Mutating an antibody against a bacterial glycogen-binding domain protein

The target is a bacterial AMP-activated protein kinase glycogen-binding domain-containing protein: MFQAQRFVLYRPDASLVEIAGSFSEWERIPLGRIGKSGYWEITLALPIGEHRFSYIIEGRERIPDPTVLLKEGDDFGGSNSVLRVEARI

The starting antibody Fv, numbered sequentially along each chain, is: VH: QVQLVQSGSELKKPGASVKVSCKASGYSFFYVLDNWVRQAPGQGLEWMGWITVDKENPTYAQGFTGRFVFSLDTSVSTAYLQISSLKAEDTAVYYCARRELIINLNKGRLIFKPVWGQGTTVTVSS VL: DIQMTQSPSTLSASVGDRVTITCRASQSVDKSLAWYQQKPGKAPKLLIYKASKLQSGVPSRFSGSGSGTEFTLTISSLQPDDFATYYCQQRSDYPYTFGQGTKLEIK

Every structure and every change in binding described here is a computer's prediction, not an experimental observation.

Would heavy-chain I103L be likely to compromise the antibody's hold on the target? Yes, and the predicted loss is large. I103, in CDR-H3, packs against F2 on a target strand, and with leucine the antibody cannot be placed with confidence. Leucine is just as large and greasy but branches farther from the backbone, so shape may matter here, either for the contact or for the loop. The starting sequence remains the working design.

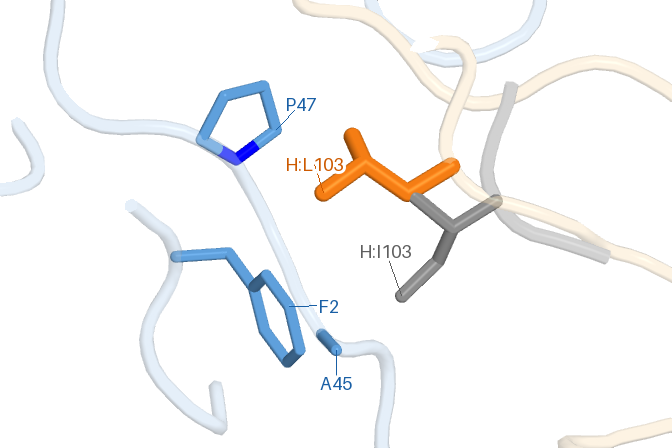
Heavy-chain I103L near target F2, A45 and P47, with the old side chain in gray, the new one in orange and target residues in blue. Only one of the repeated predictions is pictured each time, with dashes for its possible hydrogen bonds; the text follows the consensus of the predictions, so the two can differ.

Does heavy-chain F30L/I103Y/F112A make a better binder, a worse one or an equivalent one? A much worse one, by prediction. F30 in CDR-H1 only grazes target A45, but I103 meets target F2, and F112 in CDR-H3 lies across target E27 and I29. Alanine cannot cover what that ring covers, and tyrosine adds bulk at 103. Either could hurt, but no reliable complex emerges to tell us which, and the mutations are dropped.

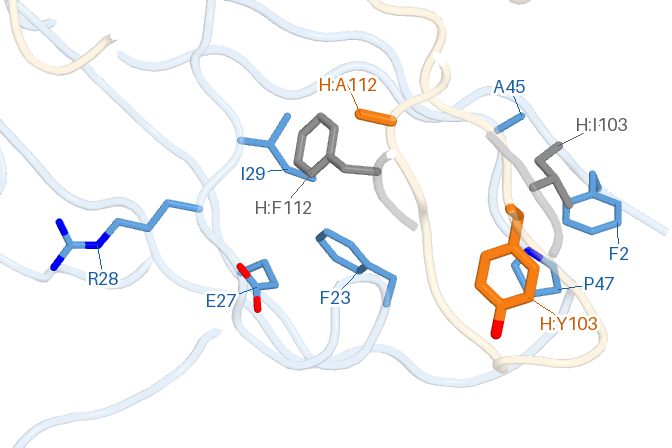
Heavy-chain I103Y and F112A near target F2, F23, E27, R28 and I29.

What is your call on heavy-chain I103F/F112L with light-chain Y94F: keep, cut or indifferent? Cut, because modelled binding worsens sharply. The original residues rest on target F2, on E27 and I29, and on L16, respectively, while the candidate finds no convincing position. All the replacements are hydrophobic, so greasiness alone appears insufficient. Heavy-chain 103 has changed in every candidate so far, which makes it a suspect without clearing the others.

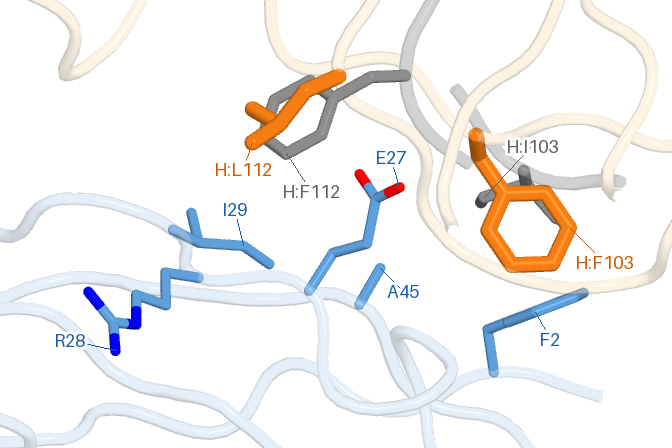
Heavy-chain F112L and I103F near target F2, E27, R28, I29 and A45.

Would you expect heavy-chain L110N to help the antibody engage the target? No, it should hinder engagement badly. L110 in CDR-H3 makes a backbone-to-backbone hydrogen bond with target F23 and packs against target L44. With asparagine, the binding arrangement becomes uncertain. Asparagine could offer the same backbone bond, so the likely problem is a polar amide in a nonpolar spot. Leucine stays.

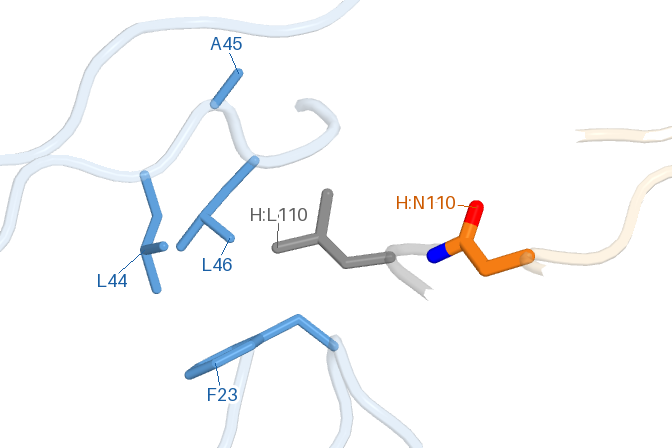
Heavy-chain L110N, laid onto the earlier design's pose, near target F23, L44, A45 and L46.

Is heavy-chain T52I/I103P with light-chain S32E favourable or unfavourable for binding? Strongly favourable, in the prediction. In CDR-H2, T52 only brushes target L31 and G32, whereas isoleucine packs on P30, a nonpolar ring in the same target loop. Light-chain S32 in CDR-L1 has no lasting contact, but glutamate reaches target R28 and forms a salt bridge. Heavy-chain P103 keeps the contact with target F2, perhaps stiffening CDR-H3 too, and heavy-chain L110 now joins it against that ring. We cannot divide the credit, and all three mutations enter the working design.

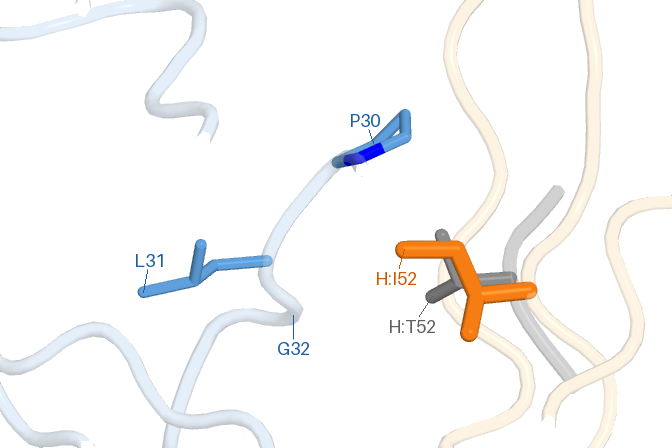
Heavy-chain T52I near target P30, L31 and G32.

Is heavy-chain W50A/L105W/L110Q with light-chain Y96F likely to weaken the hold? Yes, the computed hold is far weaker. Heavy-chain W50 spans target L16 and P30, heavy-chain L105 and L110 both lean on target F2, and light-chain Y96 lightly touches target L16 and E18. The candidate has no dependable pose. It removes a broad ring, may crowd F2 and again puts an amide at 110, so there are several plausible causes. None of it is retained.

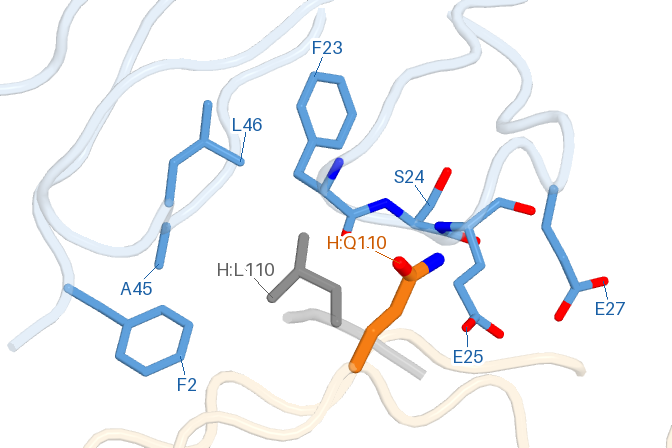
Heavy-chain L110Q, laid onto the earlier design's pose, near target F2, F23, E25 and L46.

How would you rate heavy-chain D54Q/K55T/N57D with light-chain S92F: better, worse or equivalent? Better, according to the model. In CDR-H2, D54 has no regular partner, while glutamine reaches target T43 and hydrogen-bonds to its backbone. T55 gives up lysine's salt bridge to target E41 but still packs there. D57 keeps asparagine's hydrogen bond to the backbone of target R33 and adds a salt bridge to its side chain. In CDR-L3, F92 preserves serine's backbone bond to target R28 and lays its ring against R28, G59 and R60. Together the gains seem to outweigh the lost charge pair, and this becomes the working design.

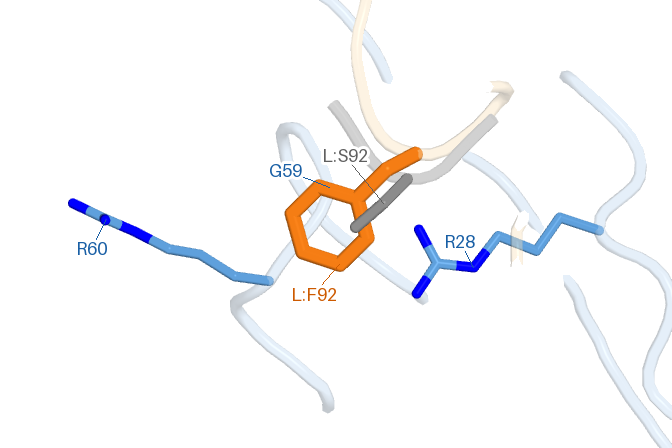
Light-chain S92F near target R28, G59 and R60.

Should we keep heavy-chain I52V/D57N/N104S, cut it or be indifferent? Cut it, since predicted binding falls steeply. The shorter V52 leaves target P30 and L31 for G32. N57 still touches target R33, but without the salt bridge or hydrogen bond, and S104 gains only a glancing contact with target F2. Farther off, heavy-chain Y31 loses target I29 and P30 as its neighbours take up new contacts. This suggests that changes in CDR-H2 can shift how CDR-H1 sits.

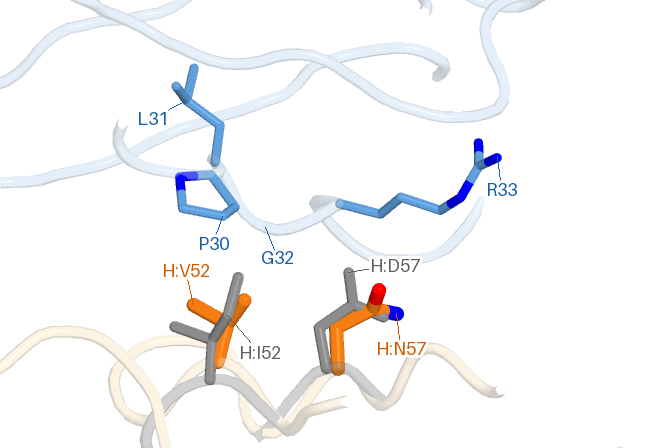
Heavy-chain D57N and I52V near target P30, L31, G32 and R33.

Should heavy-chain Y31L/N104K with light-chain R91K/D93G help engagement? No, it is expected to hinder it greatly. Heavy-chain Y31 packs on target I29, P30 and I42 and hydrogen-bonds to the P30 backbone, and leucine holds none of this. Light-chain G93 loses aspartate's contact with target E58 and G59, while light-chain 91 stays marginal. Heavy-chain K104 does form a salt bridge with target E25, but heavy-chain R109 loses its own, so the charge pair merely changes hands. The working design stands.

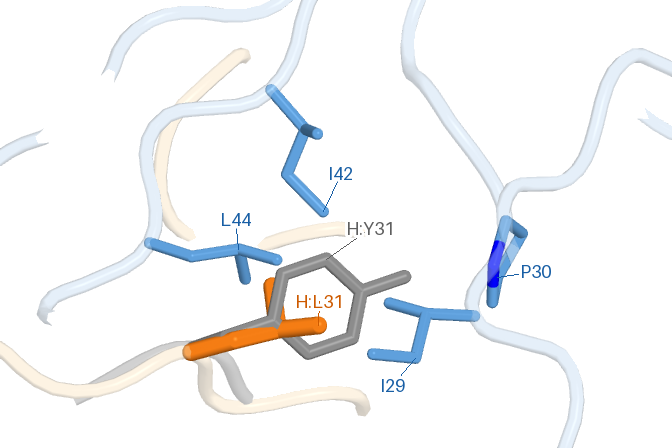
Heavy-chain Y31L near target I29, P30, I42 and L44.

Would you judge light-chain Y94L favourable or unfavourable? Favourable, with a clear predicted gain. In the working design, this CDR-L3 tyrosine only skims target S15 and L16, whereas leucine packs properly against L16. A compact aliphatic side chain apparently suits that loop leucine better than a long ring with a polar tip. This mutation comes alone, so it earns the credit, and it is carried forward.

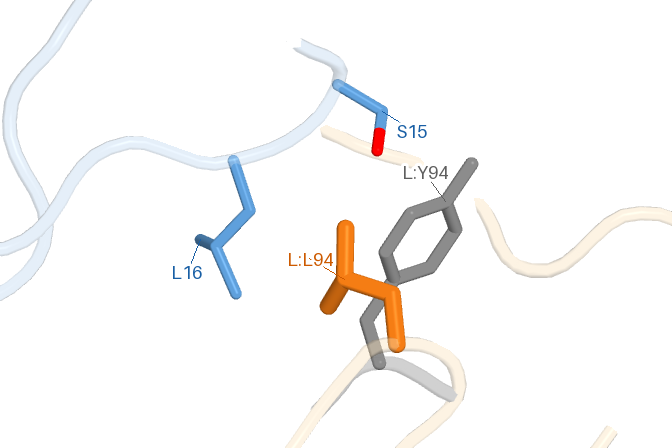
Light-chain Y94L near target S15 and L16.

Would heavy-chain D57G/T59A/L101G be likely to loosen the antibody's grip? Yes, the modelled grip loosens greatly. D57 gives up all its interactions with target G32 and R33, T59 its faint touch on R33, and L101 in CDR-H3 its packing on target I29. The small replacements reach nothing consistently, and the glycines may also make the loops floppier. Light-chain F92 stops packing on target R28 as well. The candidate is set aside.

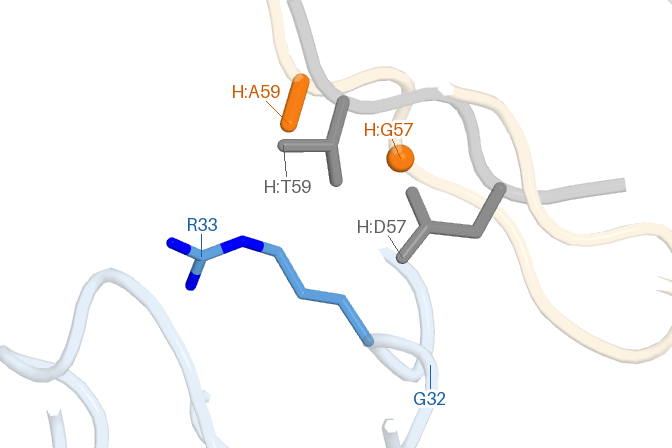
Heavy-chain D57G and T59A near target G32 and R33.

Does heavy-chain D57N alone give a better, worse or equivalent binder? A worse one, as computed. Asparagine is nearly the same shape as aspartate but has no charge, and it keeps only packing against target R33, losing the salt bridge and the hydrogen bond. Heavy-chain Y31 again comes away from target I29 and P30, and new contacts from heavy-chain F29 and F30 do not appear to compensate. This isolates the value of D57, which stays, and suggests it helps seat the neighbouring loop.

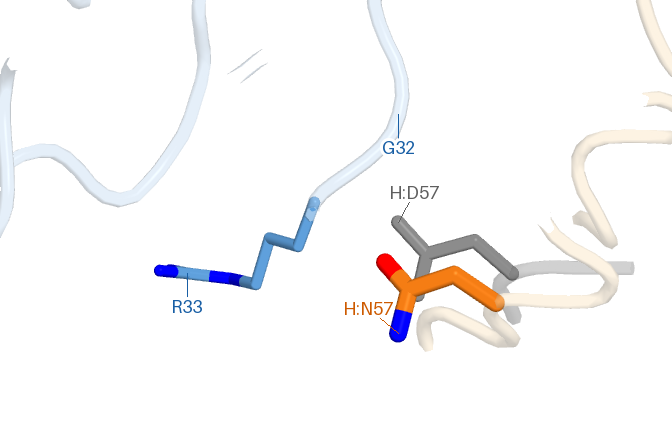
Heavy-chain D57N near target G32 and R33.

Keep, cut or indifferent: where does heavy-chain L33E/T55V/T59N/L110P fall? Cut, as binding is predicted to be far poorer. L33 in CDR-H1 packs on target P30, which the charged glutamate hardly touches. Proline at 110 has no backbone NH to donate, and both the bond to target F23 and the packing on target F2 disappear. V55 still meets target E41 and adds G32, and position 59 remains peripheral, so those look less harmful. Heavy-chain Y31 also loses target I29 and P30.

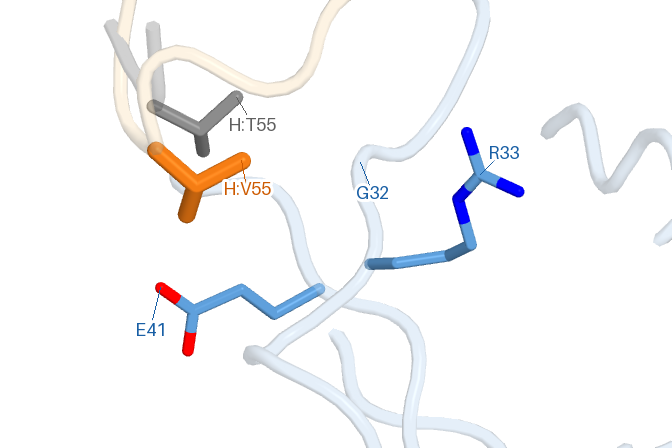
Heavy-chain T55V near target G32, R33 and E41.

Do you expect heavy-chain I52V/D57Y with light-chain D93R/Y96F to improve engagement? No, the model has it engaging less well. Light-chain R93 gains a salt bridge and a hydrogen bond with target E58, but brings its positive charge close to target R60. Light-chain F96, lacking the hydroxyl, trades a hydrogen bond to target E18 for packing on L16. Heavy-chain Y57 touches target R33 without pairing with its charge, V52 again leaves target P30 and L31, and Y31 slips once more. The new salt bridge does not rescue the set, which is dropped.

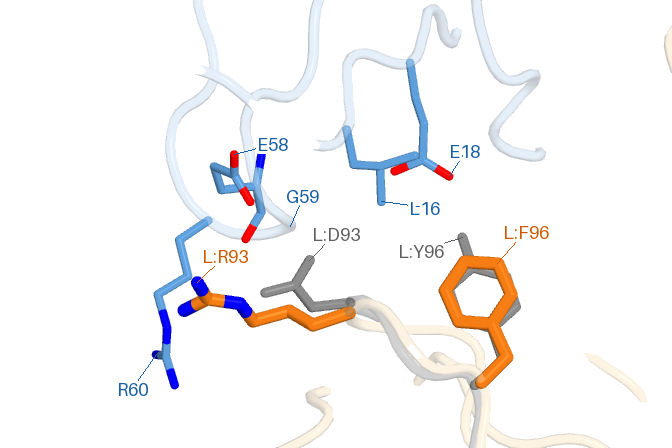
Light-chain D93R and Y96F near target L16, E18, E58, G59 and R60.

Is heavy-chain R109K favourable for binding, or unfavourable? Neither, as it looks neutral in the prediction. This CDR-H3 arginine packs on target E25 and forms a salt bridge with it. Lysine loses the bridge but still lies against E25, adds packing on target F23 and hydrogen-bonds to the backbone of target S22. The exchange seems even, so this particular salt bridge appears replaceable. With nothing gained overall, the working design keeps arginine.

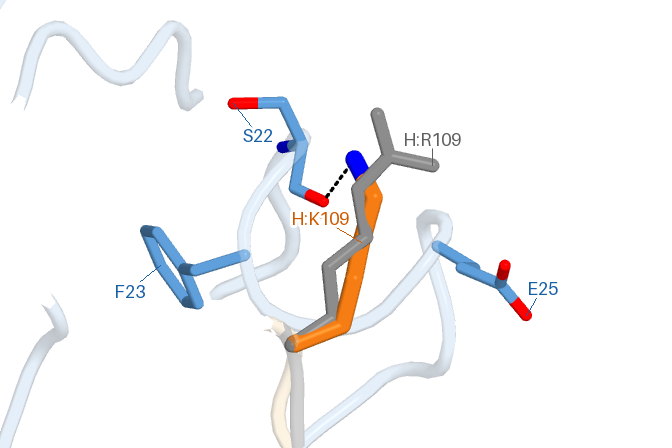
Heavy-chain R109K near target S22, F23 and E25.

Might heavy-chain Y31L/P58S/P103A/R109Q compromise the hold? Yes, it probably weakens it. L31 retains target I42 but not I29 or P30, and heavy-chain I52 also comes off target P30 and L31. S58 loses only a faint touch on target R33, A103 still packs on target F2, and Q109 makes much the same contacts as lysine did. The losses around target P30 are the likeliest cause, though nothing isolates them, and the candidate is not adopted.

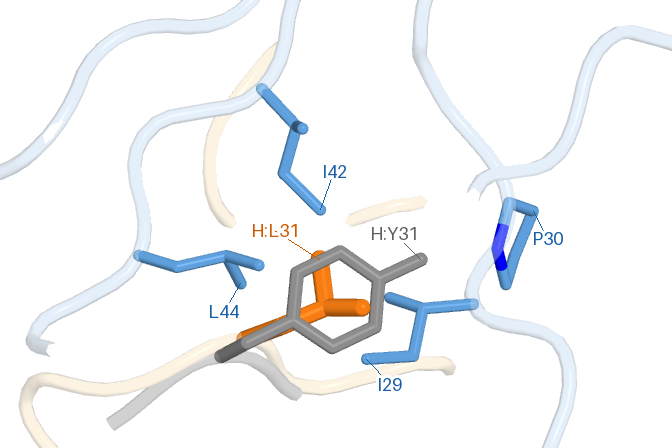
Heavy-chain Y31L near target I29, P30, I42 and L44.

Is heavy-chain D57E/G108I/L110V a better binder, a worse one or about the same? Predicted to be much worse. E57 keeps the negative charge yet scarcely reaches target R33, suggesting that length matters as well. V110 keeps the backbone bond to target F23 but no longer packs on F2. In place of glycine, I108 grazes target F23 and the stretch from P47 to H51 without settling anywhere. The working design is unchanged.

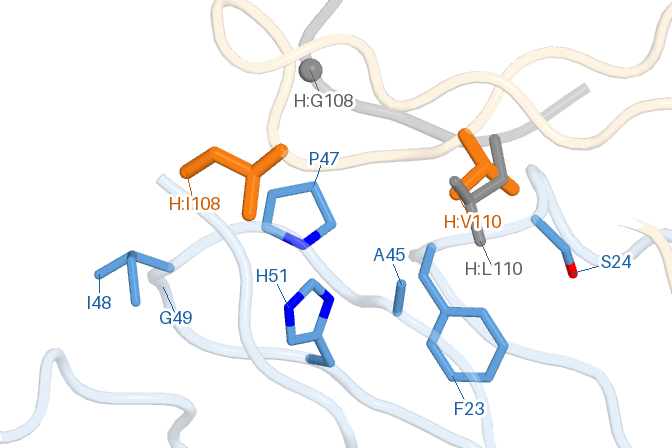
Heavy-chain L110V and G108I near target F23, S24, A45, P47 and H51.

The best design overall, predicted to bind far better than the start and with a confidently modelled interface, carries heavy-chain T52I/D54Q/K55T/N57D/I103P and light-chain S32E/S92F/Y94L: VH: QVQLVQSGSELKKPGASVKVSCKASGYSFFYVLDNWVRQAPGQGLEWMGWIIVQTEDPTYAQGFTGRFVFSLDTSVSTAYLQISSLKAEDTAVYYCARRELIPNLNKGRLIFKPVWGQGTTVTVSS VL: DIQMTQSPSTLSASVGDRVTITCRASQSVDKELAWYQQKPGKAPKLLIYKASKLQSGVPSRFSGSGSGTEFTLTISSLQPDDFATYYCQQRFDLPYTFGQGTKLEIK

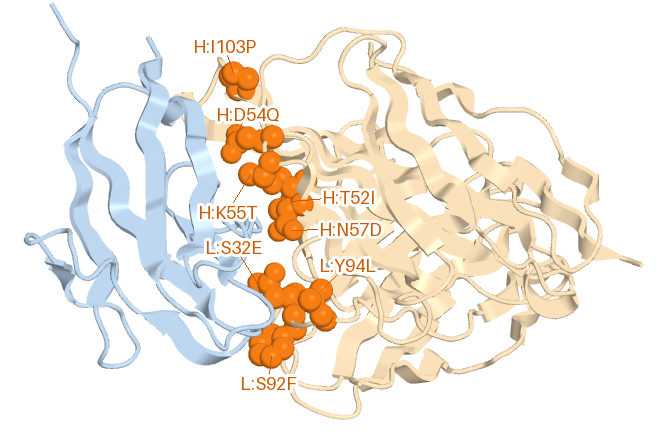
The final complex, with the target in pale blue, the antibody in pale orange and the side chains that differ from the start as orange spheres.

What, then, does this target want? The predictions favour nonpolar cover over its I29 and P30, supplied by heavy-chain Y31, L33, W50, I52, L101 and F112, with Y31 also bonding to the target backbone. They favour heavy-chain P103 and L110 against target F2, with L110 bonding to the F23 backbone, and a leucine at light-chain 94 against target L16.

Around these patches, they favour well-placed acids facing the target's arginines: heavy-chain D57 for R33, and light-chain D30 and E32 for R28, alongside the ring of light-chain F92. Heavy-chain R99 and R109 meet target E27 and E25, though lysine serves equally at 109. Only heavy-chain D57, L110 and light-chain L94 among the favoured residues outperform an alternative in a lone mutation, so support for the rest comes from contacts and combined changes.

The predictions argue against an amide or proline at heavy-chain 110, leucine or an aromatic ring at heavy-chain 103, neutralising or lengthening heavy-chain D57, and trimming the side chains that cover target I29 and P30. Even a conservative swap, or one that brings a new salt bridge, deserves a look at what it displaces.